# Reshaping a nanobody's interface with a winged helix regulator

The target, a winged helix-turn-helix transcriptional regulator from Hymenobacter terrenus: MQNNCPGITATLDLIKGKWKPLLMFYLSSGSRRFGELHRLLPNATQHMVATQLRELEHDGLVERRVYAEVPPRVEYSLTPRGESVRGLLEHIYHWSEQQNLPA

The starting binder, a 113-residue nanobody: QVQLVESGGGLVQPGRSLRLSCAASGYDLEYYAMAWYRQAPGKQRELVASIVDEDNIAYADSVKGRFTISRDNGKNTVYLQMNSLKPEDTAVYYCNVDGEDYWGQGTQVTVSS

The predicted pose of the binder on its target:
Amino acid sequence: MQNNCPGITATLDLIKGKWKPLLMFYLSSGSRRFGELHRLLPNATQHMVATQLRELEHDGLVERRVYAEVPPRVEYSLTPRGESVRGLLEHIYHWSEQQNLPA
Amino acid sequence: QVQLVESGGGLVQPGRSLRLSCAASGYDLEYYAMAWYRQAPGKQRELVASIVDEDNIAYADSVKGRFTISRDNGKNTVYLQMNSLKPEDTAVYYCNVDGEDYWGQGTQVTVSS
Repeated sequence: MQNNCPGITATLDLIKGKWKPLLMFYLSSGSRRFGELHRLLPNATQHMVATQLRELEHDGLVERRVYAEVPPRVEYSLTPRGESVRGLLEHIYHWSEQQNLPA
Repeated sequence: QVQLVESGGGLVQPGRSLRLSCAASGYDLEYYAMAWYRQAPGKQRELVASIVDEDNIAYADSVKGRFTISRDNGKNTVYLQMNSLKPEDTAVYYCNVDGEDYWGQGTQVTVSS
């Protein structure tokens, strides 16, 4: 293999992280607040959830939006790029179920 | 268990200052929008100040220029610095975490000559 599969390596790097696949799956149904996402991931610390959301935002997969309301609201949602990567994750999930990999 | 504890209230004369604190356990306040509310007897609870991050801070018109909301993530605490206090600021002050329906006992602020 040539030393030029940077696209595959970069793609895998986008989804590396114990909680990133689940965060993207939970955001597929619409925007969510931080506390809501953390409650959906009770085995994750708030720091881990925040760190991985920040990485997803930096990589352009998640958008953090501040709504100027009373009271103010902060929500996370998938970008169009994030939706396409979530689709890749669905294929990986389906494949893993067929392999009987441990949960 | 989630817990928000407000403190720093008291009886002060008009024109004086107070600093309120909101300490949290069970929430890592850095990751949430935080707000201070107040409720005077017979009135509805009203927003006083909110902080999402350093670039997203809002104040009620009645307190703008006199009150400052801030946070210390190292102490997991949100503050409300109240300067130039007026009798109209008399209320019980509560902190609140955005997206959560939890209210502590609050801290009483009384401004009276």

The site had a largely helical side, formed by the target's Phe34, Gly35, Arg39, Gln46, His47 and Ala50, with Arg33 in an adjoining loop. The other side was a hairpin, presumably the wing, with Arg64, Val66 and Val74 in strands and Val70, Pro71 and Pro72 in the loop between them. The nanobody began with CDR1 against the helices, CDR2 and framework Leu47 against the hairpin, and CDR3 paired with the target's Arg33 and Arg39.

All structures and changes in binding here were computed, not measured. Residues are numbered sequentially along each chain, with no antibody numbering scheme.

## CDR3 and CDR1 beside the hairpin

Predicted binding strength for the G99A mutant was higher than for the starting design. In CDR3, Gly99 had only grazed the target's Arg33, whereas alanine packed against its Pro71 and Arg73. The binder also shifted, bringing its Ala33, Ala35 and Leu47 against the target's Arg73, Pro72 and Glu69, respectively. The gain may have come from this closer seating on the hairpin as much as from the added methyl group. This mutant became the working design.

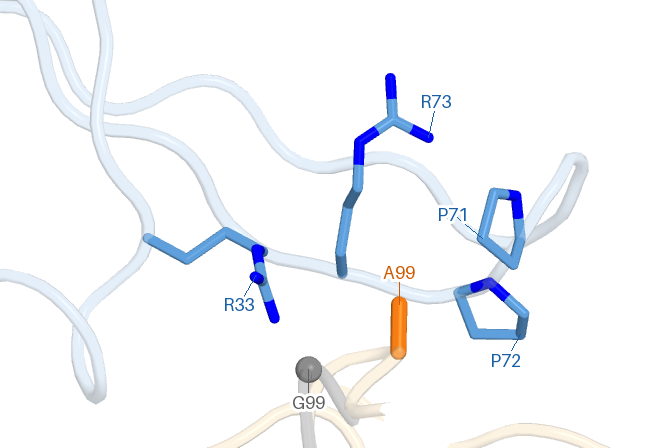
G99A beside the target's Arg33, Pro71, Pro72 and Arg73, with the old side chain in gray, the new one in orange and target residues in blue. Here and below, any dashes link polar atoms that lie close in one sampled model; the text counts only contacts that most of the models share.

Relative to the working design, the CDR1 mutant D28E/A33V/M34V was predicted to bind better. Glu28 kept the backbone hydrogen bond and packing that aspartate had made with the target's Gln46, and neither residue at binder position 34 had a lasting contact. Val33 lay against the target's Pro72 and Val74, where alanine had met Pro72 and Arg73, and neighboring hairpin contacts rearranged. A branched hydrocarbon plausibly suited that nonpolar patch, although its contribution could not be separated from the others. All three substitutions were kept.

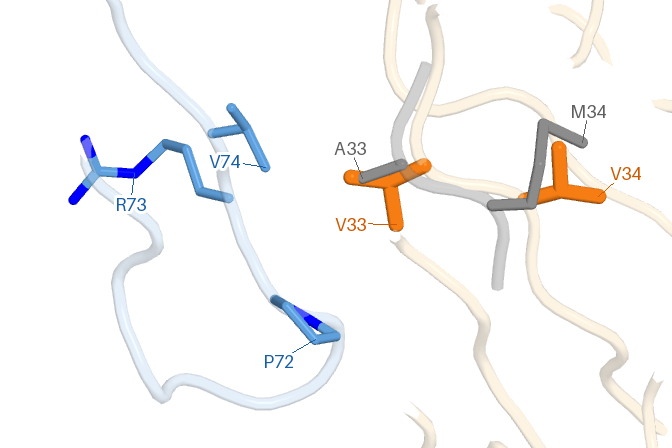
A33V and M34V, with the target's Pro72, Arg73 and Val74.

## CDR1 around the target's Gln46 and Phe34

For binding to the target, Y27L with Y32M was computed to be strongly detrimental. The binder's Tyr32 had packed against the target's Phe34, Gly35 and Gln46 and hydrogen bonded to Gln46, but methionine retained only Phe34. Leu27 made fuller contact with Gln46 than tyrosine had, yet the binder moved, its Tyr31 leaving Phe34 and Gln46 for the target's Arg54 and Arg64. Losing one or both rings probably unseated CDR1, and the pair was dropped.

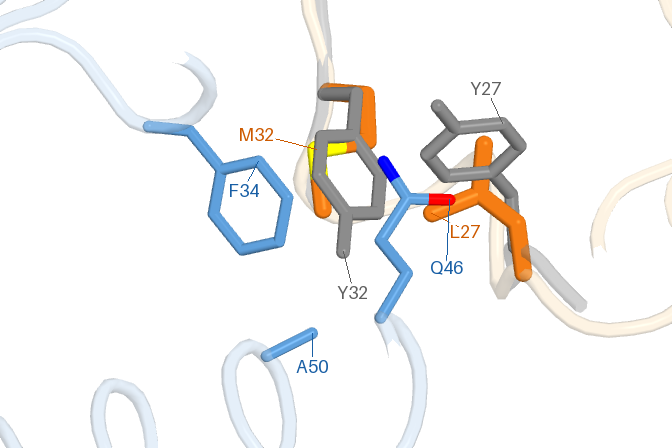
Y32M and Y27L near the target's Phe34, Gln46 and Ala50, with the old binder laid onto the new pose.

What G26P and A99G did together, basically, was boost predicted binding. Pro26 in CDR1 made the same backbone hydrogen bond to the target's Gln46 as glycine. By this stage the binder's Ala99 only brushed the target's Arg33, as did the restored glycine. The contacts therefore did not explain the gain, though proline may have stiffened CDR1 in a useful shape. Both substitutions entered the working design, undoing G99A.

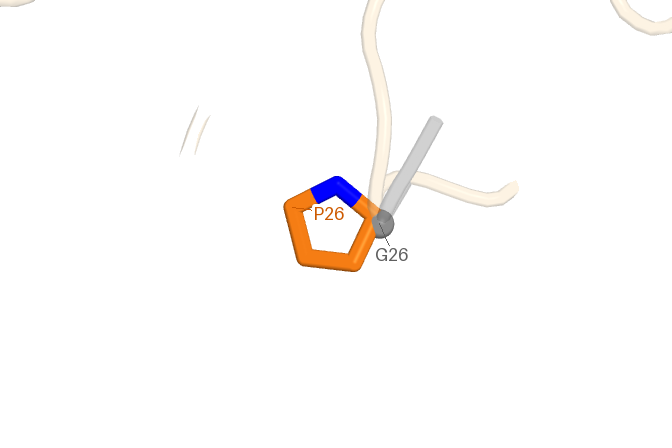
G26P, with no target residue near enough to be drawn.

With Y32I and S50F on the binder, predicted affinity fell far below that of the working design. Tyr32 had held the target's Phe34 and Gln46, while Ser50 in CDR2 had sat at the edge of its Pro71 and Pro72. The mutant could not be placed reliably on the target, so there were no new contacts to interpret. Loss of the tyrosine, crowding at the hairpin or both could have been responsible. Neither substitution was kept.

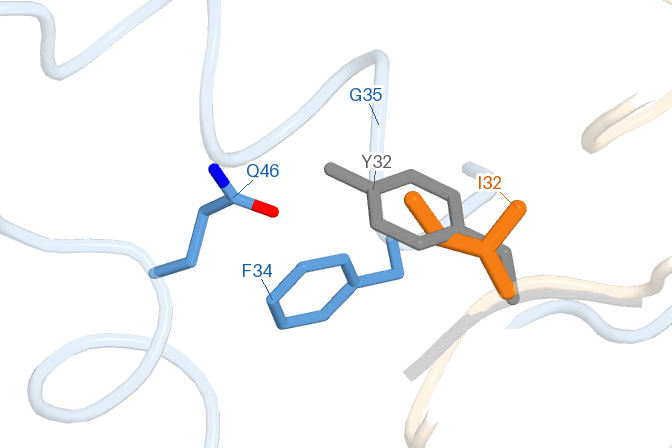
Y32I laid onto the earlier design's pose, beside the target's Phe34, Gly35 and Gln46.

## The Pro72 patch and the Arg33 edge of the target

Once V33G was introduced, the nanobody became a weaker binder in the prediction. Valine had covered the target's Pro72 and Val74, and glycine made no stable contact. The binder's Ser50 took over from Val52 against Pro72, apparently without making up the difference. This single substitution suggested that position 33 benefited from some nonpolar bulk, a less flexible backbone, or both. Val33 stayed.

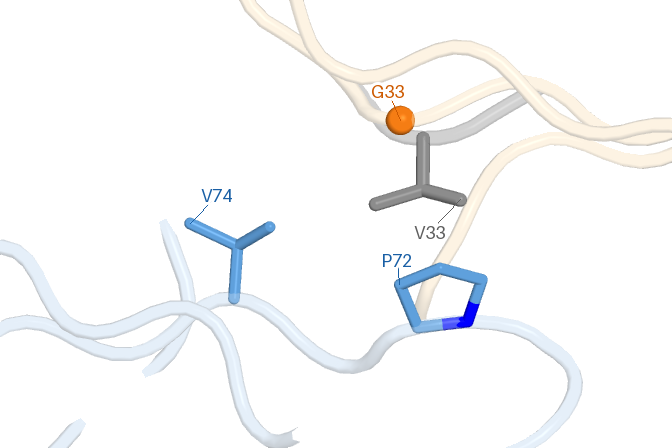
V33G opposite the target's Pro72 and Val74.

Modelled binding strength for the V33F/N56F/D98E mutant was far lower than for the working design. Phe33 touched the target's Pro72 but no longer Val74, and Phe56 in CDR2 rested on its Val66, as asparagine had. In CDR3, Glu98 kept a backbone hydrogen bond to the target's Arg33 and added a bond to the backbone of Gly35, while Glu100 gained a salt bridge to Arg33. These contacts hardly explained so large a loss. An oversized ring at position 33 was one possibility, and all three substitutions were discarded.

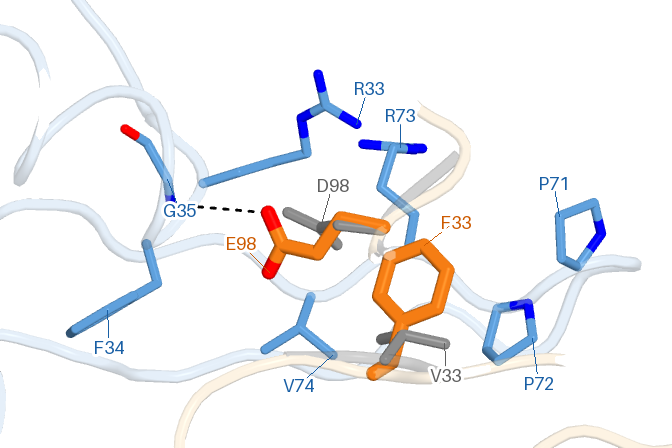
V33F and D98E, with the target's Arg33 to Gly35 and Pro71 to Val74.

Compared with the working design, D98N was expected to bind worse. The backbone hydrogen bond from this CDR3 position to the target's Arg33 survived, so no lost contact accounted for the result. Asparagine is about the size of aspartate but neutral, which suggested that negative charge was useful near the target's Arg33 and Arg39. Asp98 was retained.

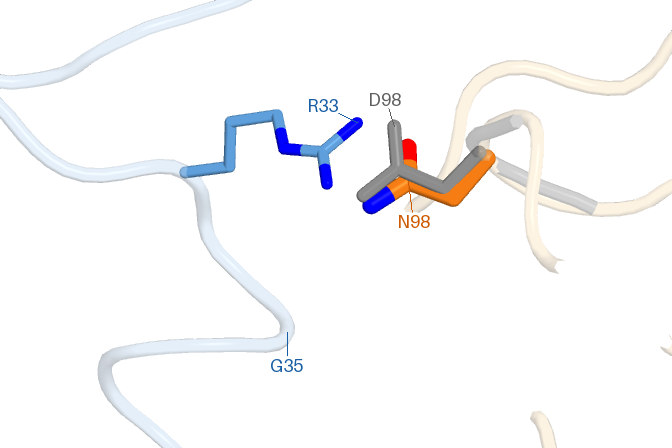
D98N next to the target's Arg33 and Gly35.

## CDR1 across the helices and hairpin

The Y32R substitution was predicted to be highly detrimental to binding. Arginine still lay against the target's Phe34 but gave up tyrosine's packing and hydrogen bond with Gln46. The binder shifted, its Glu28 leaving Gln46 for His47, its Tyr31 losing Phe34, and its Glu30 pairing with the target's Arg54. A flexible, charged chain seemed a poor replacement for a ring that had spanned Phe34 and Gln46, and the tyrosine stayed.

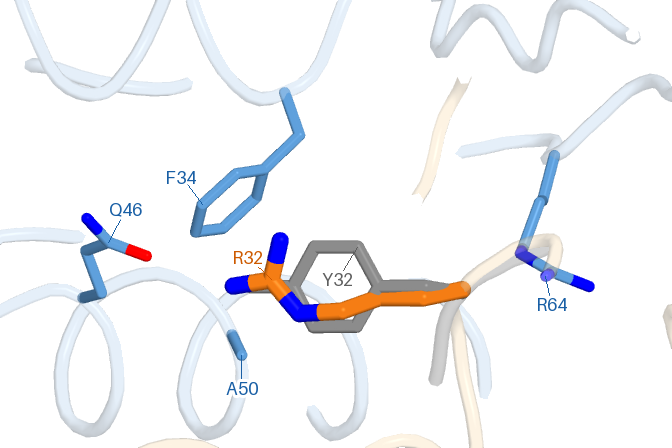
Y32R among the target's Phe34, Gln46, Ala50 and Arg64, with the old binder laid onto the new pose.

What V33P did, basically, was leave predicted binding about where it was. Proline only skimmed the target's Pro72 and Val74, while the binder's Ser50 gained contact with Pro72 and its Leu47 lost Pro71. Since glycine had fared worse here, proline's compact, rigid ring may have compensated for the looser packing. The working design kept valine.

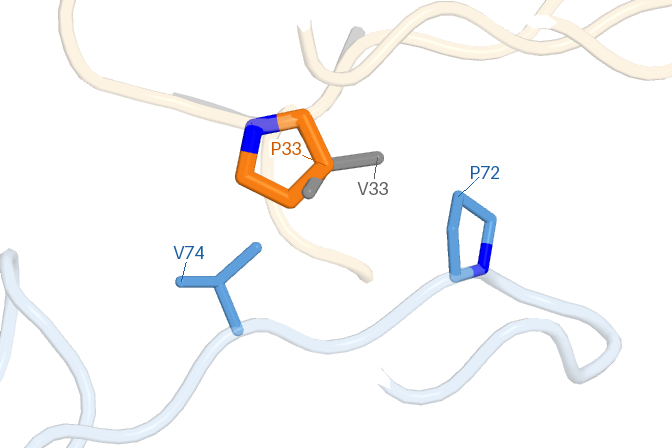
V33P facing the target's Pro72 and Val74.

With Y27D on the binder, computed affinity decreased sharply relative to the working design. Aspartate packed against the target's Gln46, which tyrosine had scarcely reached, but Gln46 lost its hydrogen bond from the binder's Pro26 backbone and its packing with Tyr32. As with leucine earlier, more direct contact at position 27 accompanied a poorer result. Tyr27, which was retained, may have served mainly to support the shape of CDR1.

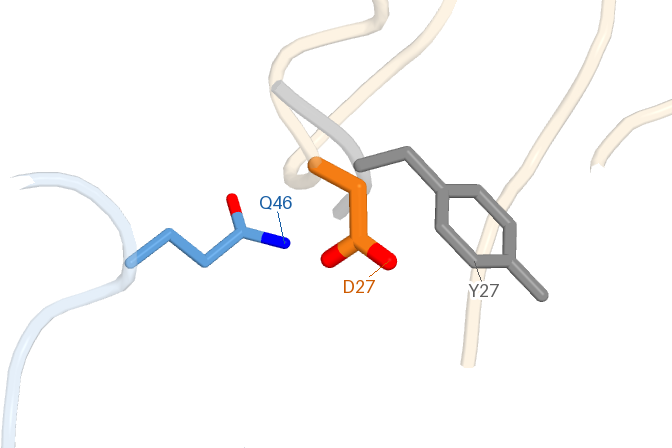
Y27D beside the target's Gln46.

Once Y32F and E100Y were introduced, the nanobody was predicted to be a much weaker binder. Phenylalanine lacked the hydroxyl with which Tyr32 had presumably bonded to the target's Gln46, and tyrosine lacked the charge for Glu100's salt bridge to its Arg39. No dependable bound arrangement emerged, so the loss could not be traced to either substitution. Both were set aside.

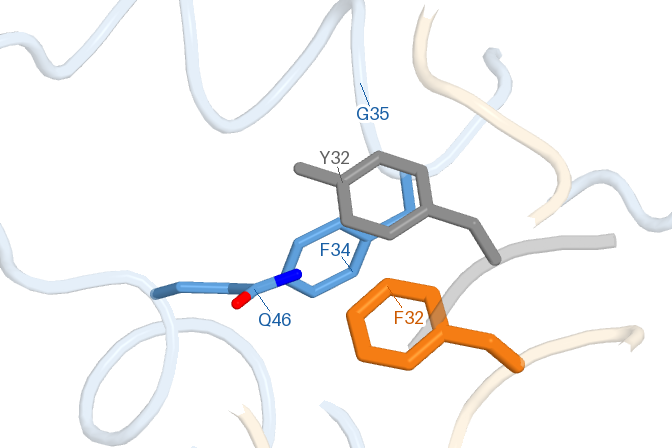
Y32F with the target's Phe34, Gly35 and Gln46.

Predicted binding strength for the P26L/E28H mutant was much lower than for the working design. Both original residues had made backbone hydrogen bonds to the target's Gln46, but Leu26 merely grazed it and His28 had no consistent partner. The binder moved, and its Tyr31 turned from the target's Phe34, Gln46 and His47 toward Arg54 and Arg64. Even backbone contacts seemed to depend on the side chains that shaped the loop. The pair was not carried forward.

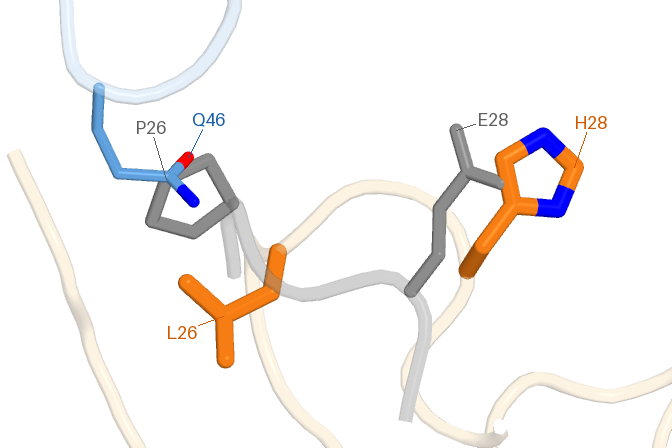
E28H and P26L near the target's Gln46, with the old binder laid onto the new pose.

For modelled binding to the target, Y31T was severely detrimental. The binder's Tyr31 had nestled among the target's Phe34, Gln46, His47 and Ala50 and hydrogen bonded to His47, whereas threonine reached only Ala50. The binder's Glu28 picked up a bond to His47, but its Pro26 lost the one to Gln46. Threonine was probably too short to span this surface, and Tyr31 remained.

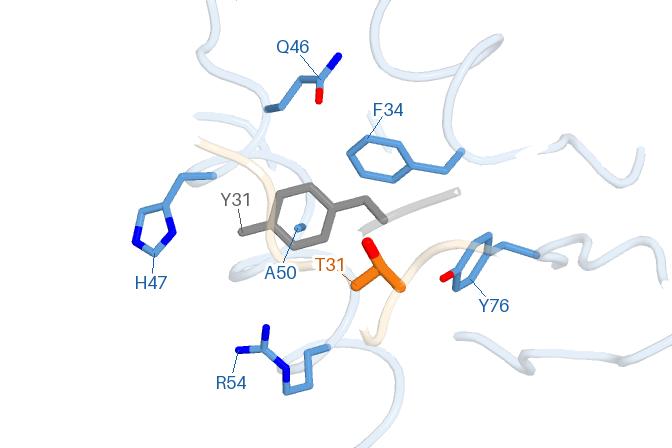
Y31T among the target's Phe34, Gln46, His47, Ala50, Arg54 and Tyr76.

What Y31W and E100W did together was greatly reduce predicted binding. Trp31 kept the target's Phe34 and Ala50 and reached Arg54, but lost Gln46 and His47, hydrogen bond included. In CDR3, Trp100 found nothing lasting to replace the salt bridge to the target's Arg39. Larger rings apparently could not stand in for these polar interactions, though each position's share was unclear. Neither tryptophan was kept.

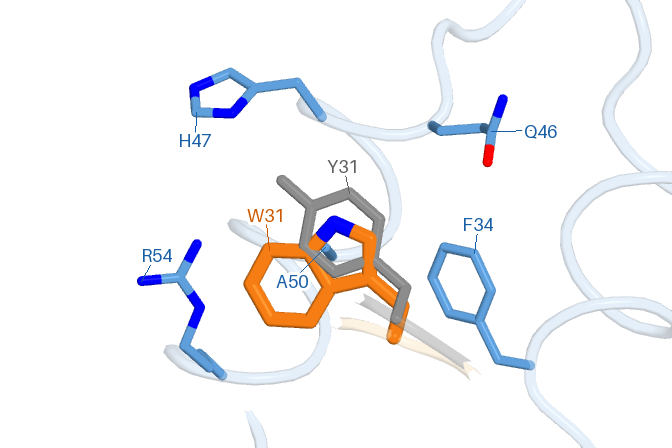
Y31W with the target's Phe34, Gln46, His47, Ala50 and Arg54.

## CDR2 at the tip of the hairpin

With Y32M and S50W on the binder, expected affinity dropped steeply from that of the working design. Met32 again held the target's Phe34 without Gln46. Trp50 pressed on the target's Pro71 and Pro72, but the binder's Val33 lost Pro72 and its Val52 lost Val66 and Val74. The bulky indole may have propped the hairpin away from these valines, on top of any cost at position 32. The working design was unchanged.

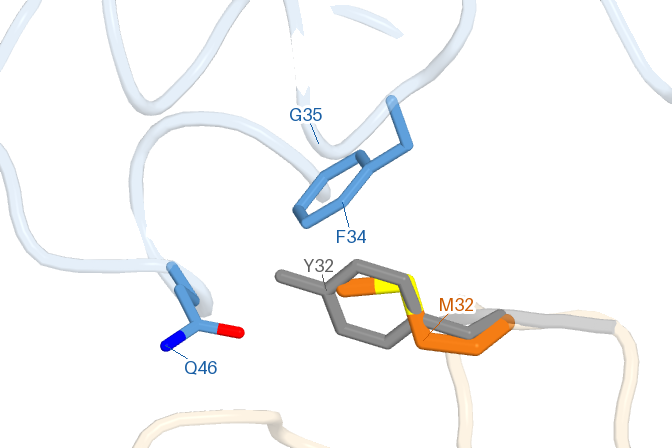
Y32M beside the target's Phe34, Gly35 and Gln46.

Once S50I was introduced alone, the nanobody became a far weaker predicted binder. Isoleucine packed against the target's Pro72, which serine had only brushed, but the binder's Val33 and Val52 both lost Pro72 and its Leu47 lost Val70. Extra bulk at position 50 appeared to displace more useful contacts, a reading that also fitted the phenylalanine and tryptophan mutants. Ser50 stayed.

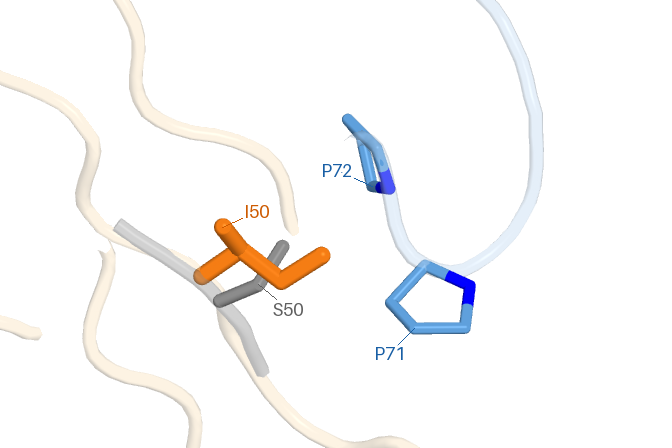
S50I against the target's Pro71 and Pro72.

## The whole interface

The best design carried G26P, D28E, A33V and M34V and was predicted to bind far better than the starting nanobody, with a confidently modelled interface.

Its sequence: QVQLVESGGGLVQPGRSLRLSCAASPYELEYYVVAWYRQAPGKQRELVASIVDEDNIAYADSVKGRFTISRDNGKNTVYLQMNSLKPEDTAVYYCNVDGEDYWGQGTQVTVSS

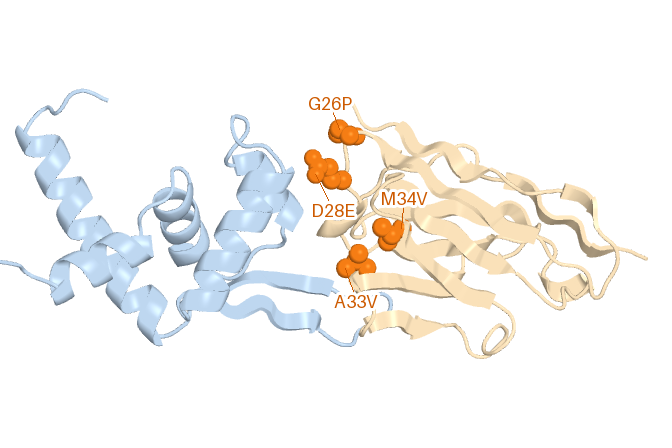
The final complex, with the target in pale blue, the binder in pale orange and side chains that differ from the start as orange spheres.

On the helical side, the predictions favored tyrosines at binder positions 31 and 32, packed against the target's Phe34 and hydrogen bonded to His47 and Gln46, respectively. They also favored a CDR1 that presented its backbone to Gln46, here through Pro26 and Glu28 with Tyr27 between them. Every mutant that replaced one of these tyrosines fared much worse.

At the hairpin, the preference was for a compact nonpolar residue at binder position 33, valine or proline, and a small serine at 50. That seemed to leave room for the binder's Leu47 and Val52 against the target's valines and prolines. Around the edges, the favored design placed acidic Asp53, Asp98 and Glu100 by the target's Arg64, Arg33 and Arg39, although only Asp98 was tested alone.

The predictions argued against glycine at binder position 33, bulk at 50 and removing negative charge from CDR3, and more broadly against gaining a contact at one residue at the expense of its neighbors.